Q: How can a small helical binder grip a surface where greasy and aromatic side chains lie among charged ones and exposed backbone? The target is a large polyvalent protein-associated domain-containing protein from Eubacteriales, possibly just one domain of it.

The target sequence is MVRNVSIVTDLNGDKMVLINEVIFKGKKSINWDDVRAYLKSYVGEFYEIADTKDIVYIGNDLPDEYASSKYTYSLKGANAKAKANASQGIPQMLEIAVGKHFRENSGEKHQRNAANGWYRYDSRFALPVYGDNGKVDHYNVFHASMLIRHASDGKMYLYDILDIKKETSNPFKS

The starting 66-residue minibinder is SIEETIKELEIIYEELTKIKKGLLEEFEQVPPGSERAQELKRQIAITKNARITVITAIIRLKQALE

Predicted complex (target, then binder):
């Protein structure tokens, strides 16, 4: 499978996706065209959320929404880098996702694309921080919301990842 | 050269895309849960992993040109 991505369990028994390589790098900004191209590799795939058995598809809209939504444009620095590299772990983040929350479609923008409403799931991922010797010094762990649309065709599609926040405690130490 | 390597990888990526499309088309036509469906699921997973490996290499090489 994917060599640099794995599901791990922290000291509290909670799961997260360990992403062992930062492939989207930028000293000033992330190249979101590269992220979009990477995400196109997932289009047409589907994944099962273990908690609920929901089947979530990757539609043609995810690459553009992920790379160019208003949320994505608002991100700076470490959070932009975190979202870009989270793209590597989407299959695993869906597998471990929990906390399903429904929201009916009150907006006019997505009449057919989310006719049956929206769902959010909580998920977690970790990214390495490298020391001067080139080896991993530690991991930053992030919480995120996975935004899923429930379309008129009856299928659920991953639409975006939102609300990315770095955790303030290190689950690999203590 | 790095540029030539990127072009070769793009060709490989396109071939893997064609393979994936063929597998997905057959997967939609076979009975869910059948032995053939299970085998196609395995082949789709292998093809997905190969495509991810290739696109990741392309991204890394593009960054080396910067």
């Amino acid at each position: 499978m994917v060599r640099n991505v794995s599901i791990v369990t922290d000291l509290n028994g909670d799961k997260m996706v360990l992403i062992n390589e930062v492939i989207f790098k930028g000293k000033k900004s992330i190249n979101w065209d590269d992220v979009r191209a990477y995400l196109k590799s997932y289009v047409g795939e589907f994944y099962e959320i273990a908690d609920t058995k929901d089947i979530v598809y990757i539609g043609n809209d995810l690459p553009d929404e992920y790379a160019s939504s208003k949320y994505t444009y608002s991100l700076k620095g470490a959070n932009a880098k975190a979202k870009a590299n989270a793209s590597q772990g989407i299959p695993q983040m869906l597998e471990i996702a929990v906390g399903k929350h429904f929201r009916e479609n009150s907006g006019e923008k997505h009449q057919r694309n989310a006719a049956n409403g929206w769902y959010r799931y909580d998920s977690r991922f970790a990214l390495p921080v490298y020391g001067d010797n080139g080896k991993v010094d530690h991991y930053n762990v992030f919480h995120a919301s996975m935004l899923i649309r429930h379309a008129s065709d009856g299928k659920m599609y991953l639409y975006d990842i939102l609300d990315i926040k770095k955790e303030t405690s290190n689950p690999f130490k203590s | 050269s790095i540029e030539e390597t990127i072009k070769e990888l793009e060709i490989i990526y396109e071939e893997l895309t064609k393979i994936k499309k063929g597998l997905l088309e057959e997967f939609e036509q076979v009975p869910p849960g059948s032995e053939r469906a299970q085998e196609l699921k395995r082949q789709i997973a292998i093809t997905k992993n190969a495509r991810i490996t290739v696109i990741t290499a392309i991204i890394r090489l593009k960054q080396a040109l910067e």

A: It has to cover the nonpolar patches while leaving polar groups a partner or access to water. All structures and outcomes here are computed, with no lab measurement behind them.

Q: Binder Phe27, in the first helix, has no steady target contact. Does F27L make it attach better?

A: No, it is predicted to attach about as before. Leucine makes no steady contact either, so the ring seems dispensable. The starting design remains the current lead.

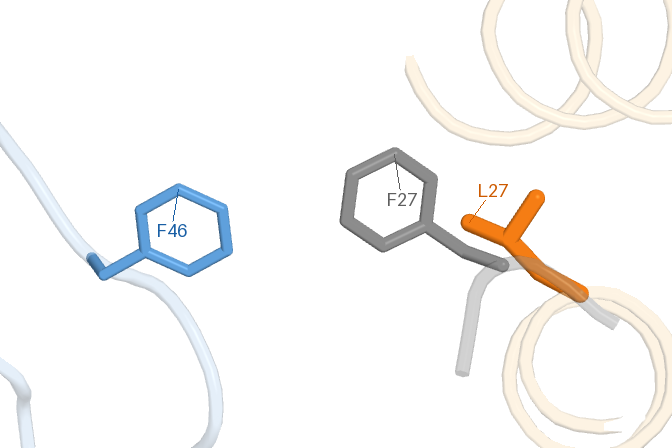
F27L near target Phe46, with the old side chain gray, the new one orange and target residues blue. Throughout, dashed lines are the polar contacts of just the one model drawn; the discussion ignores those that don't recur across predictions.

Q: In the binder's second helix, Ile44 grazes target Glu45 and Asn49 rests on target Met1. Would binding suffer with I44T and N49Y?

A: No, it is expected to hold steady. Thr44 has no lasting contact and Tyr49 only brushes target Met1 and Val2, so the added ring probably buries little.

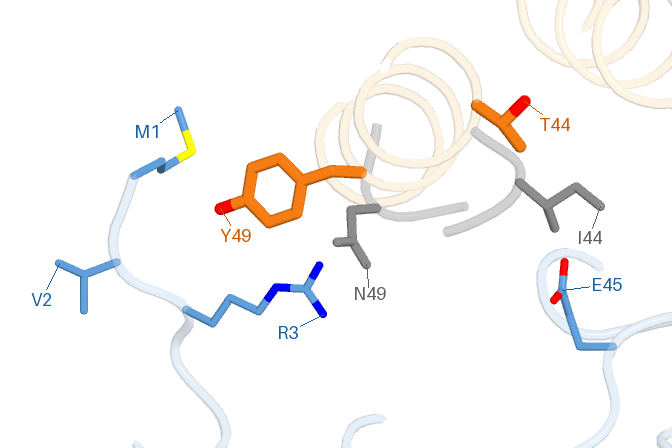
N49Y and I44T with target Met1, Val2, Arg3 and Glu45.

Q: Is I44T alone, at that glancing contact with Glu45, worth synthesizing for tighter binding?

A: Probably not; predicted binding is unchanged. The contact fades, and apparently it contributes little.

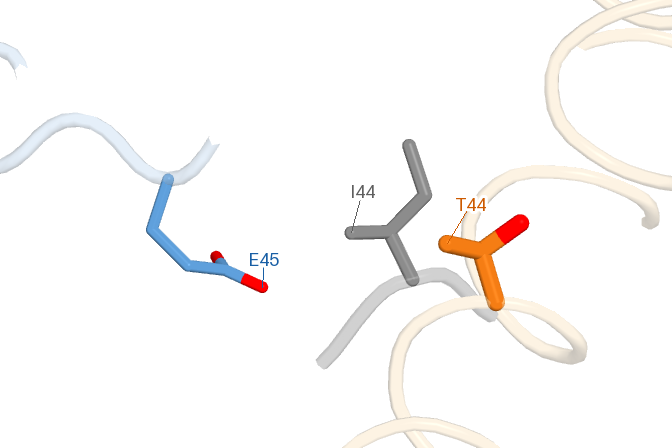
I44T beside target Glu45.

Q: Binder Ile55, in the second helix, lies against target Tyr38. Is I55H stronger, weaker or no change?

A: A weaker binder, by prediction. The model cannot place this variant reliably, so its contacts are unknown. A polar ring may fit poorly where a branched hydrocarbon meets the tyrosine.

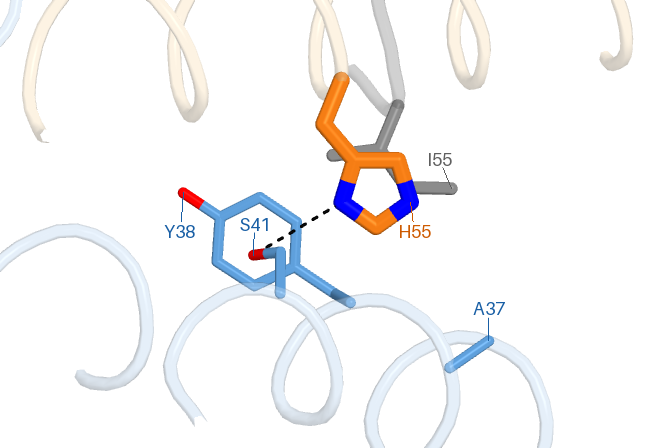
I55H with target Ala37, Tyr38 and Ser41.

Q: What is the verdict on F27H, back at the binder phenylalanine that lacks a steady partner?

A: Neutral; modelled binding is flat. Histidine finds no partner either, which may explain why polarity is tolerated here.

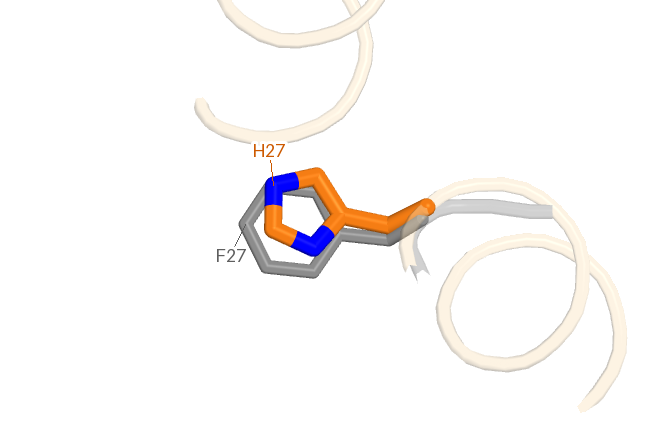
F27H with the old binder laid onto the new pose and no target residue close enough to draw.

Q: Binder Thr56, in the second helix, touches target Ile23. Does T56K improve attachment?

A: No, the prediction is about the same. Lysine keeps that contact and forms a salt bridge with target Glu21, but binder Ile52 loses target Tyr42 and binder Ile59 loses target Tyr38. The gain and losses may cancel.

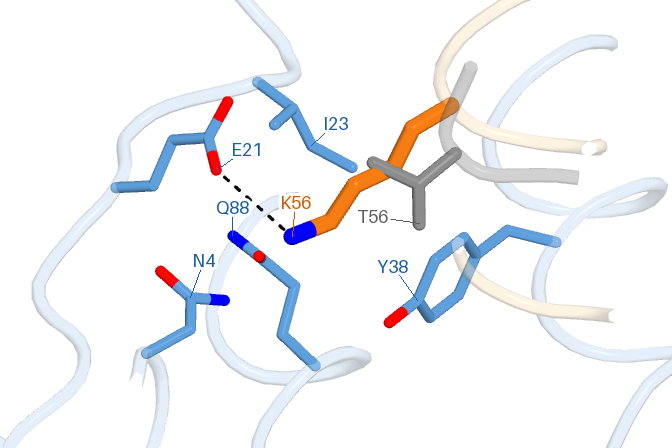
T56K with target residues including Glu21, Ile23 and Tyr38.

Q: Glu66, the binder's last residue, skims target Asn31. Would E66Q hurt binding?

A: No, it is computed to stay level. Glutamine only brushes target Gly26 and Lys27, so this charge seems peripheral.

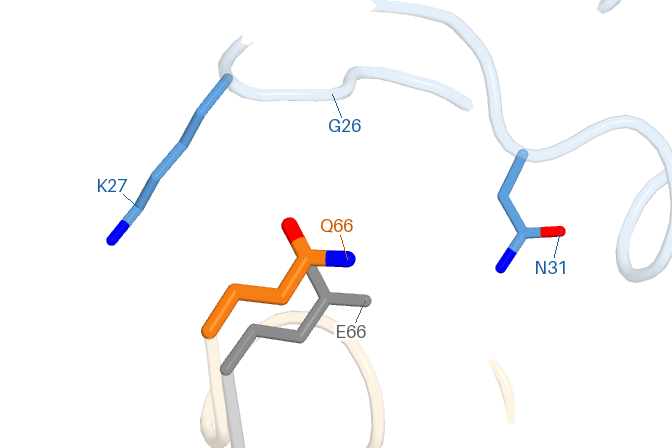
E66Q near target Gly26, Lys27 and Asn31.

Q: In the binder's second helix, Thr53 has no steady contact, while Ile59 nestles against target Phe24 and Tyr38. Is T53Y with I59K worth making?

A: No, it is predicted to bind worse, with no dependable pose. Putting a charge against two aromatic residues is a plausible cause, but neither replacement is tested alone.

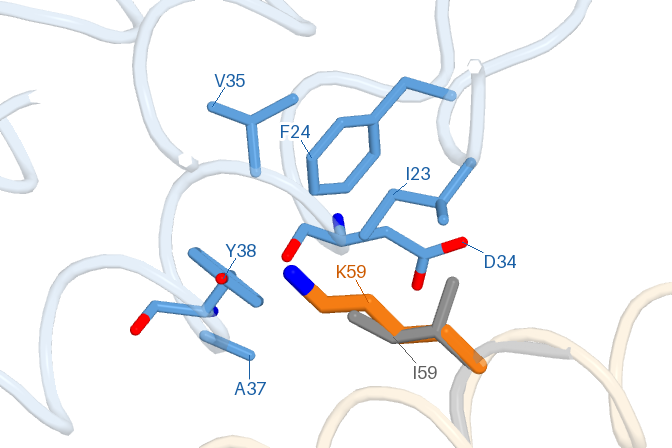
I59K, with the variant laid onto the earlier pose, near target Ile23, Phe24, Asp34 and Tyr38.

Q: Which bin does F27Y fall in, given that binder Phe27 has no firm contact: stronger, weaker or no change?

A: No predicted change. Tyrosine just reaches target Phe46, probably too lightly to matter.

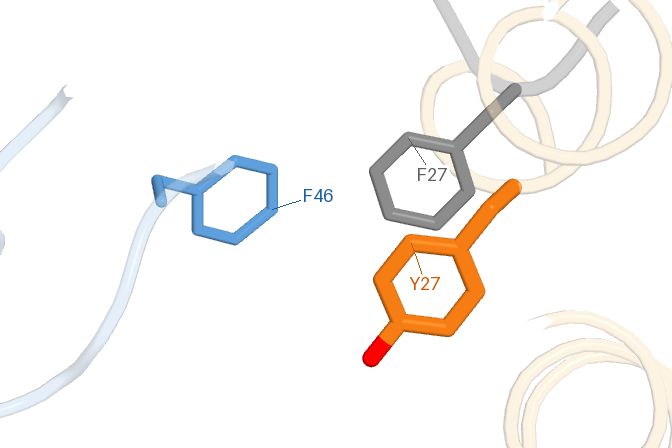
F27Y beside target Phe46.

Q: Binder Ile55 sits on target Tyr38, and binder Gln63, further along the helix, hydrogen-bonds to the backbone of target Ile23. How would you judge I55D with Q63L?

A: Unfavourable; predicted binding goes down and the pose is uncertain. Aspartate would bring charge to a nonpolar contact, and leucine's side chain cannot hydrogen-bond. Either or both could be responsible.

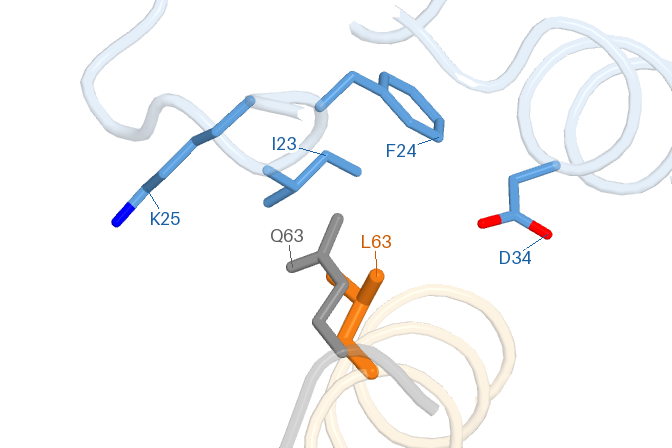
Q63L with target Ile23, Phe24, Lys25 and Asp34.

Q: F27W and I55R replace the binder's unengaged phenylalanine and its isoleucine on Tyr38. Does it attach better?

A: No, it is expected to attach less well, and no reliable pose emerges. Since position 27 accepts three other residues, the long, charged arginine is the likelier cause, though tryptophan's bulk cannot be excluded.

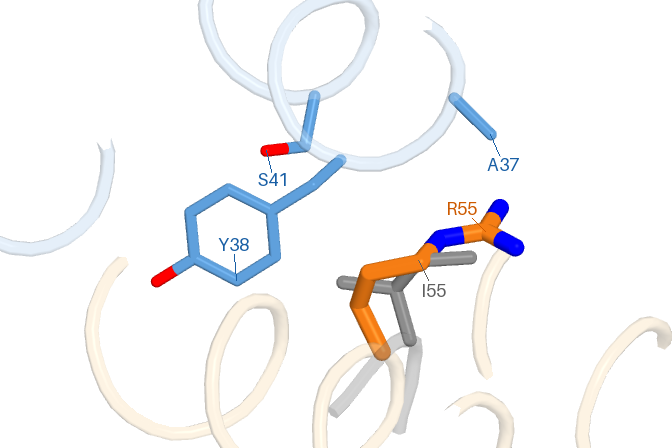
I55R with target Ala37, Tyr38 and Ser41.

Q: Binder Arg60, in the second helix, forms a salt bridge with target Glu21. Would binding suffer with R60V?

A: No, it holds in the prediction. Valine leans on target Ile23 instead, so either the bridge is worth little or the new packing compensates.

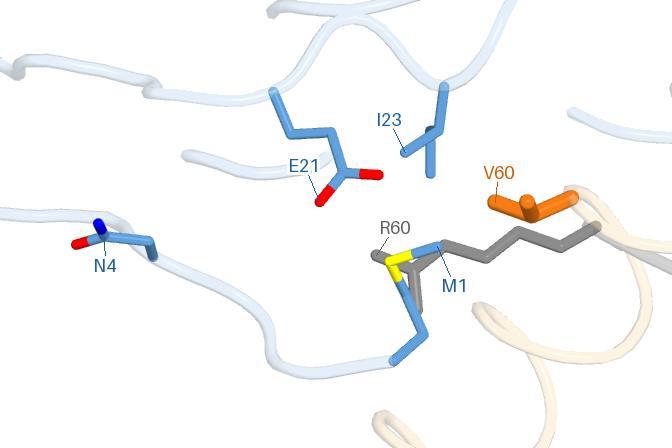
R60V with target residues including Glu21 and Ile23.

Q: I44N and I55L replace the binder isoleucines that graze Glu45 and rest on Tyr38, respectively. Is that variant worth synthesizing?

A: No, its computed binding is worse and its placement unclear. Leucine is as greasy as isoleucine but branches differently, so shape may matter at 55. Position 44 tolerates threonine, but asparagine could still share the blame.

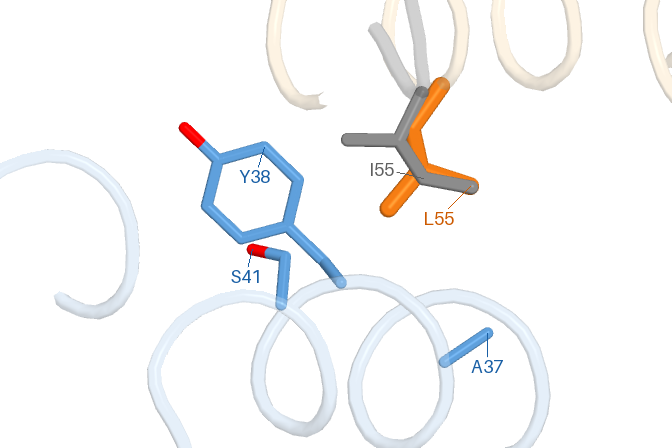
I55L with target Ala37, Tyr38 and Ser41.

Q: Binder Leu23, in the first helix, has no steady contact, and binder Lys48, in the second, lies against target Glu45. Is L23M with K48L stronger, weaker or unchanged?

A: A much stronger binder, by prediction, and it becomes the current lead with both replacements. Leu48 packs against target Tyr42 as well as Glu45, and binder Leu24 now meets target Gly44. Met23 has no steady target contact. Better nonpolar cover at 48 is a reasonable explanation, but methionine might help the helices settle, and no variant separates the two.

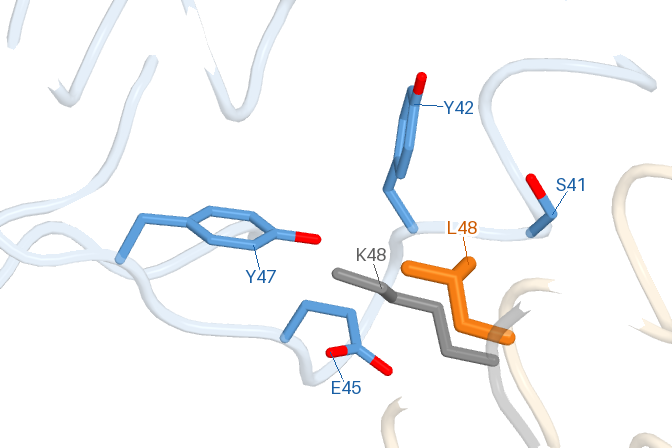
K48L with target Ser41, Tyr42, Glu45 and Tyr47.

Q: In this lead, binder Arg60 still pairs with target Glu21. What is the verdict on R60Y?

A: Neutral; expected binding does not move. Tyrosine hydrogen-bonds to Glu21 and touches target Ile23, apparently an even trade for the salt bridge. Arg60 stays.

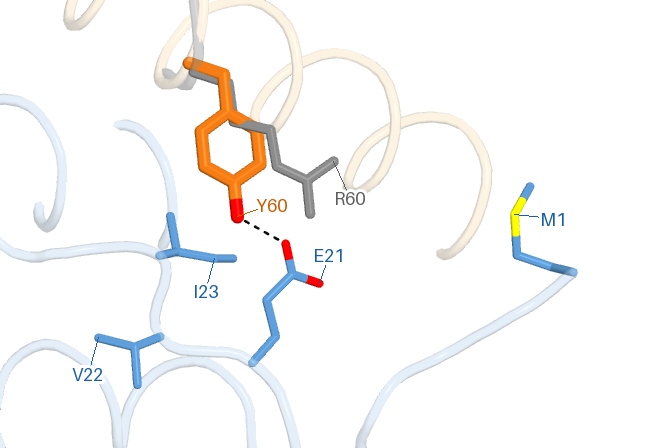
R60Y with target Met1, Glu21, Val22 and Ile23.

Q: Binder Arg51, in the second helix, presses on target Ser41 and hydrogen-bonds to its backbone. Does R51K attach better?

A: Yes, it is predicted to attach better, and it joins the current lead. Lysine keeps the packing but not the hydrogen bond, while binder Tyr13 gains one to the backbone of target Ala37. A slimmer side chain may let its neighbours settle, though the contacts do not clearly explain the gain.

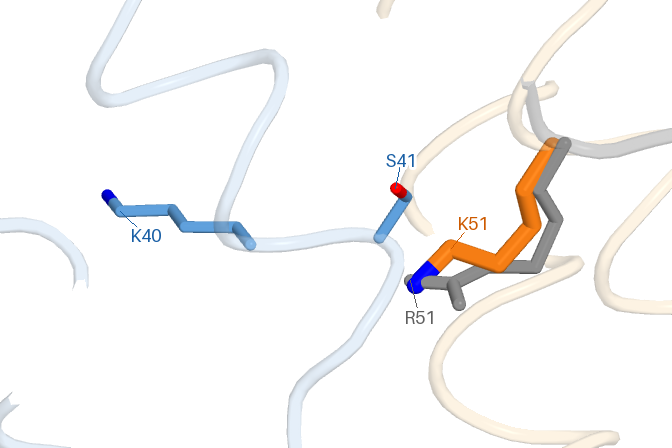
R51K beside target Lys40 and Ser41.

Q: Binder Lys20, in the first helix, hydrogen-bonds to the backbone of target Ser41 and Val43 and forms a salt bridge with target Glu45. Would K20H cost binding?

A: No, modelled binding actually improves greatly, and the replacement is kept. Histidine hydrogen-bonds to Glu45 and packs against it. Binder Tyr13 trades its bond to Ala37 for one to Ser41, and binder Lys51 now bonds to the Ser41 backbone. Binder Ile52 loses contact with Ser41, and binder Lys62 loses a salt bridge to target Asp34. A compact, mostly uncharged ring may be cheaper to bury than lysine, but that is an inference.

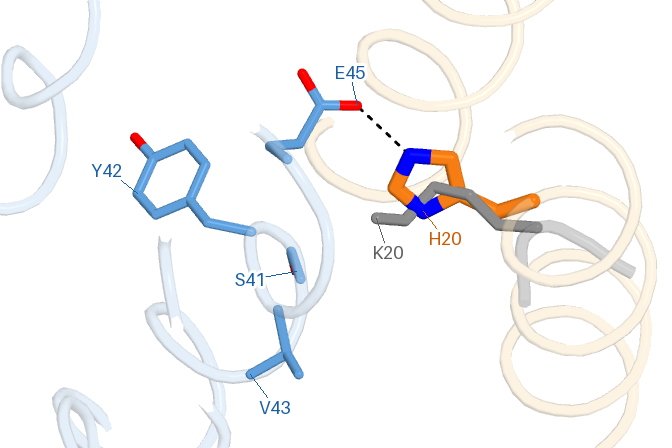
K20H with target Ser41, Tyr42, Val43 and Glu45.

Q: Which design is best overall?

A: The one carrying K20H, L23M, K48L and R51K. It has a confidently modelled interface and is predicted to bind far better than the start.

Its sequence is SIEETIKELEIIYEELTKIHKGMLEEFEQVPPGSERAQELKRQIAITLNAKITVITAIIRLKQALE

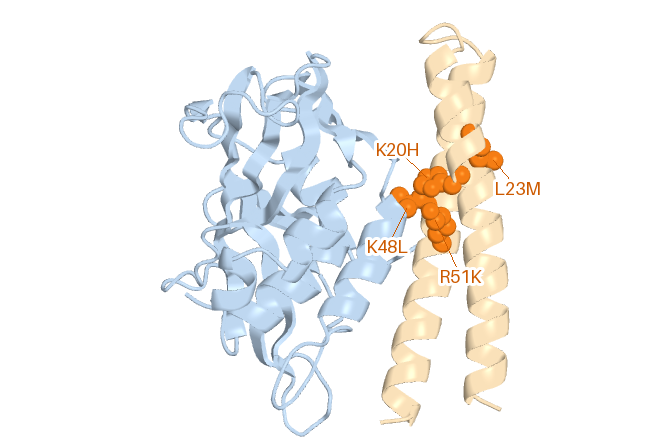
The final complex, with the target pale blue, the binder pale orange and the changed side chains as orange spheres.

Q: What does this target want from a binder?

A: The predictions favor a nonpolar stripe along the binder's second helix: Leu48 on target Tyr42 and Glu45, Ile52 on Tyr38 and Tyr42, Ile55 on Ala37 and Tyr38, and Ile59 on Phe24 and Tyr38. Leu48 is supported only together with Met23. From the first helix, binder Leu24 and Phe27 add packing on target Gly44 and Phe46.

Around that stripe, they favor hydrogen-bonding side chains: binder His20 to target Glu45, Tyr13 and Lys51 to Ser41, and Gln63 to the Ile23 backbone. Salt bridges matter less than one might expect, since neither adding one at 56 nor removing one at 60 shifts predicted binding. Binder positions 27, 44, 49 and 66 also look tolerant.

They argue against disturbing Ile55, where every variant tried fares worse, although only histidine is tested alone. More tentatively, they warn against a charge at 59.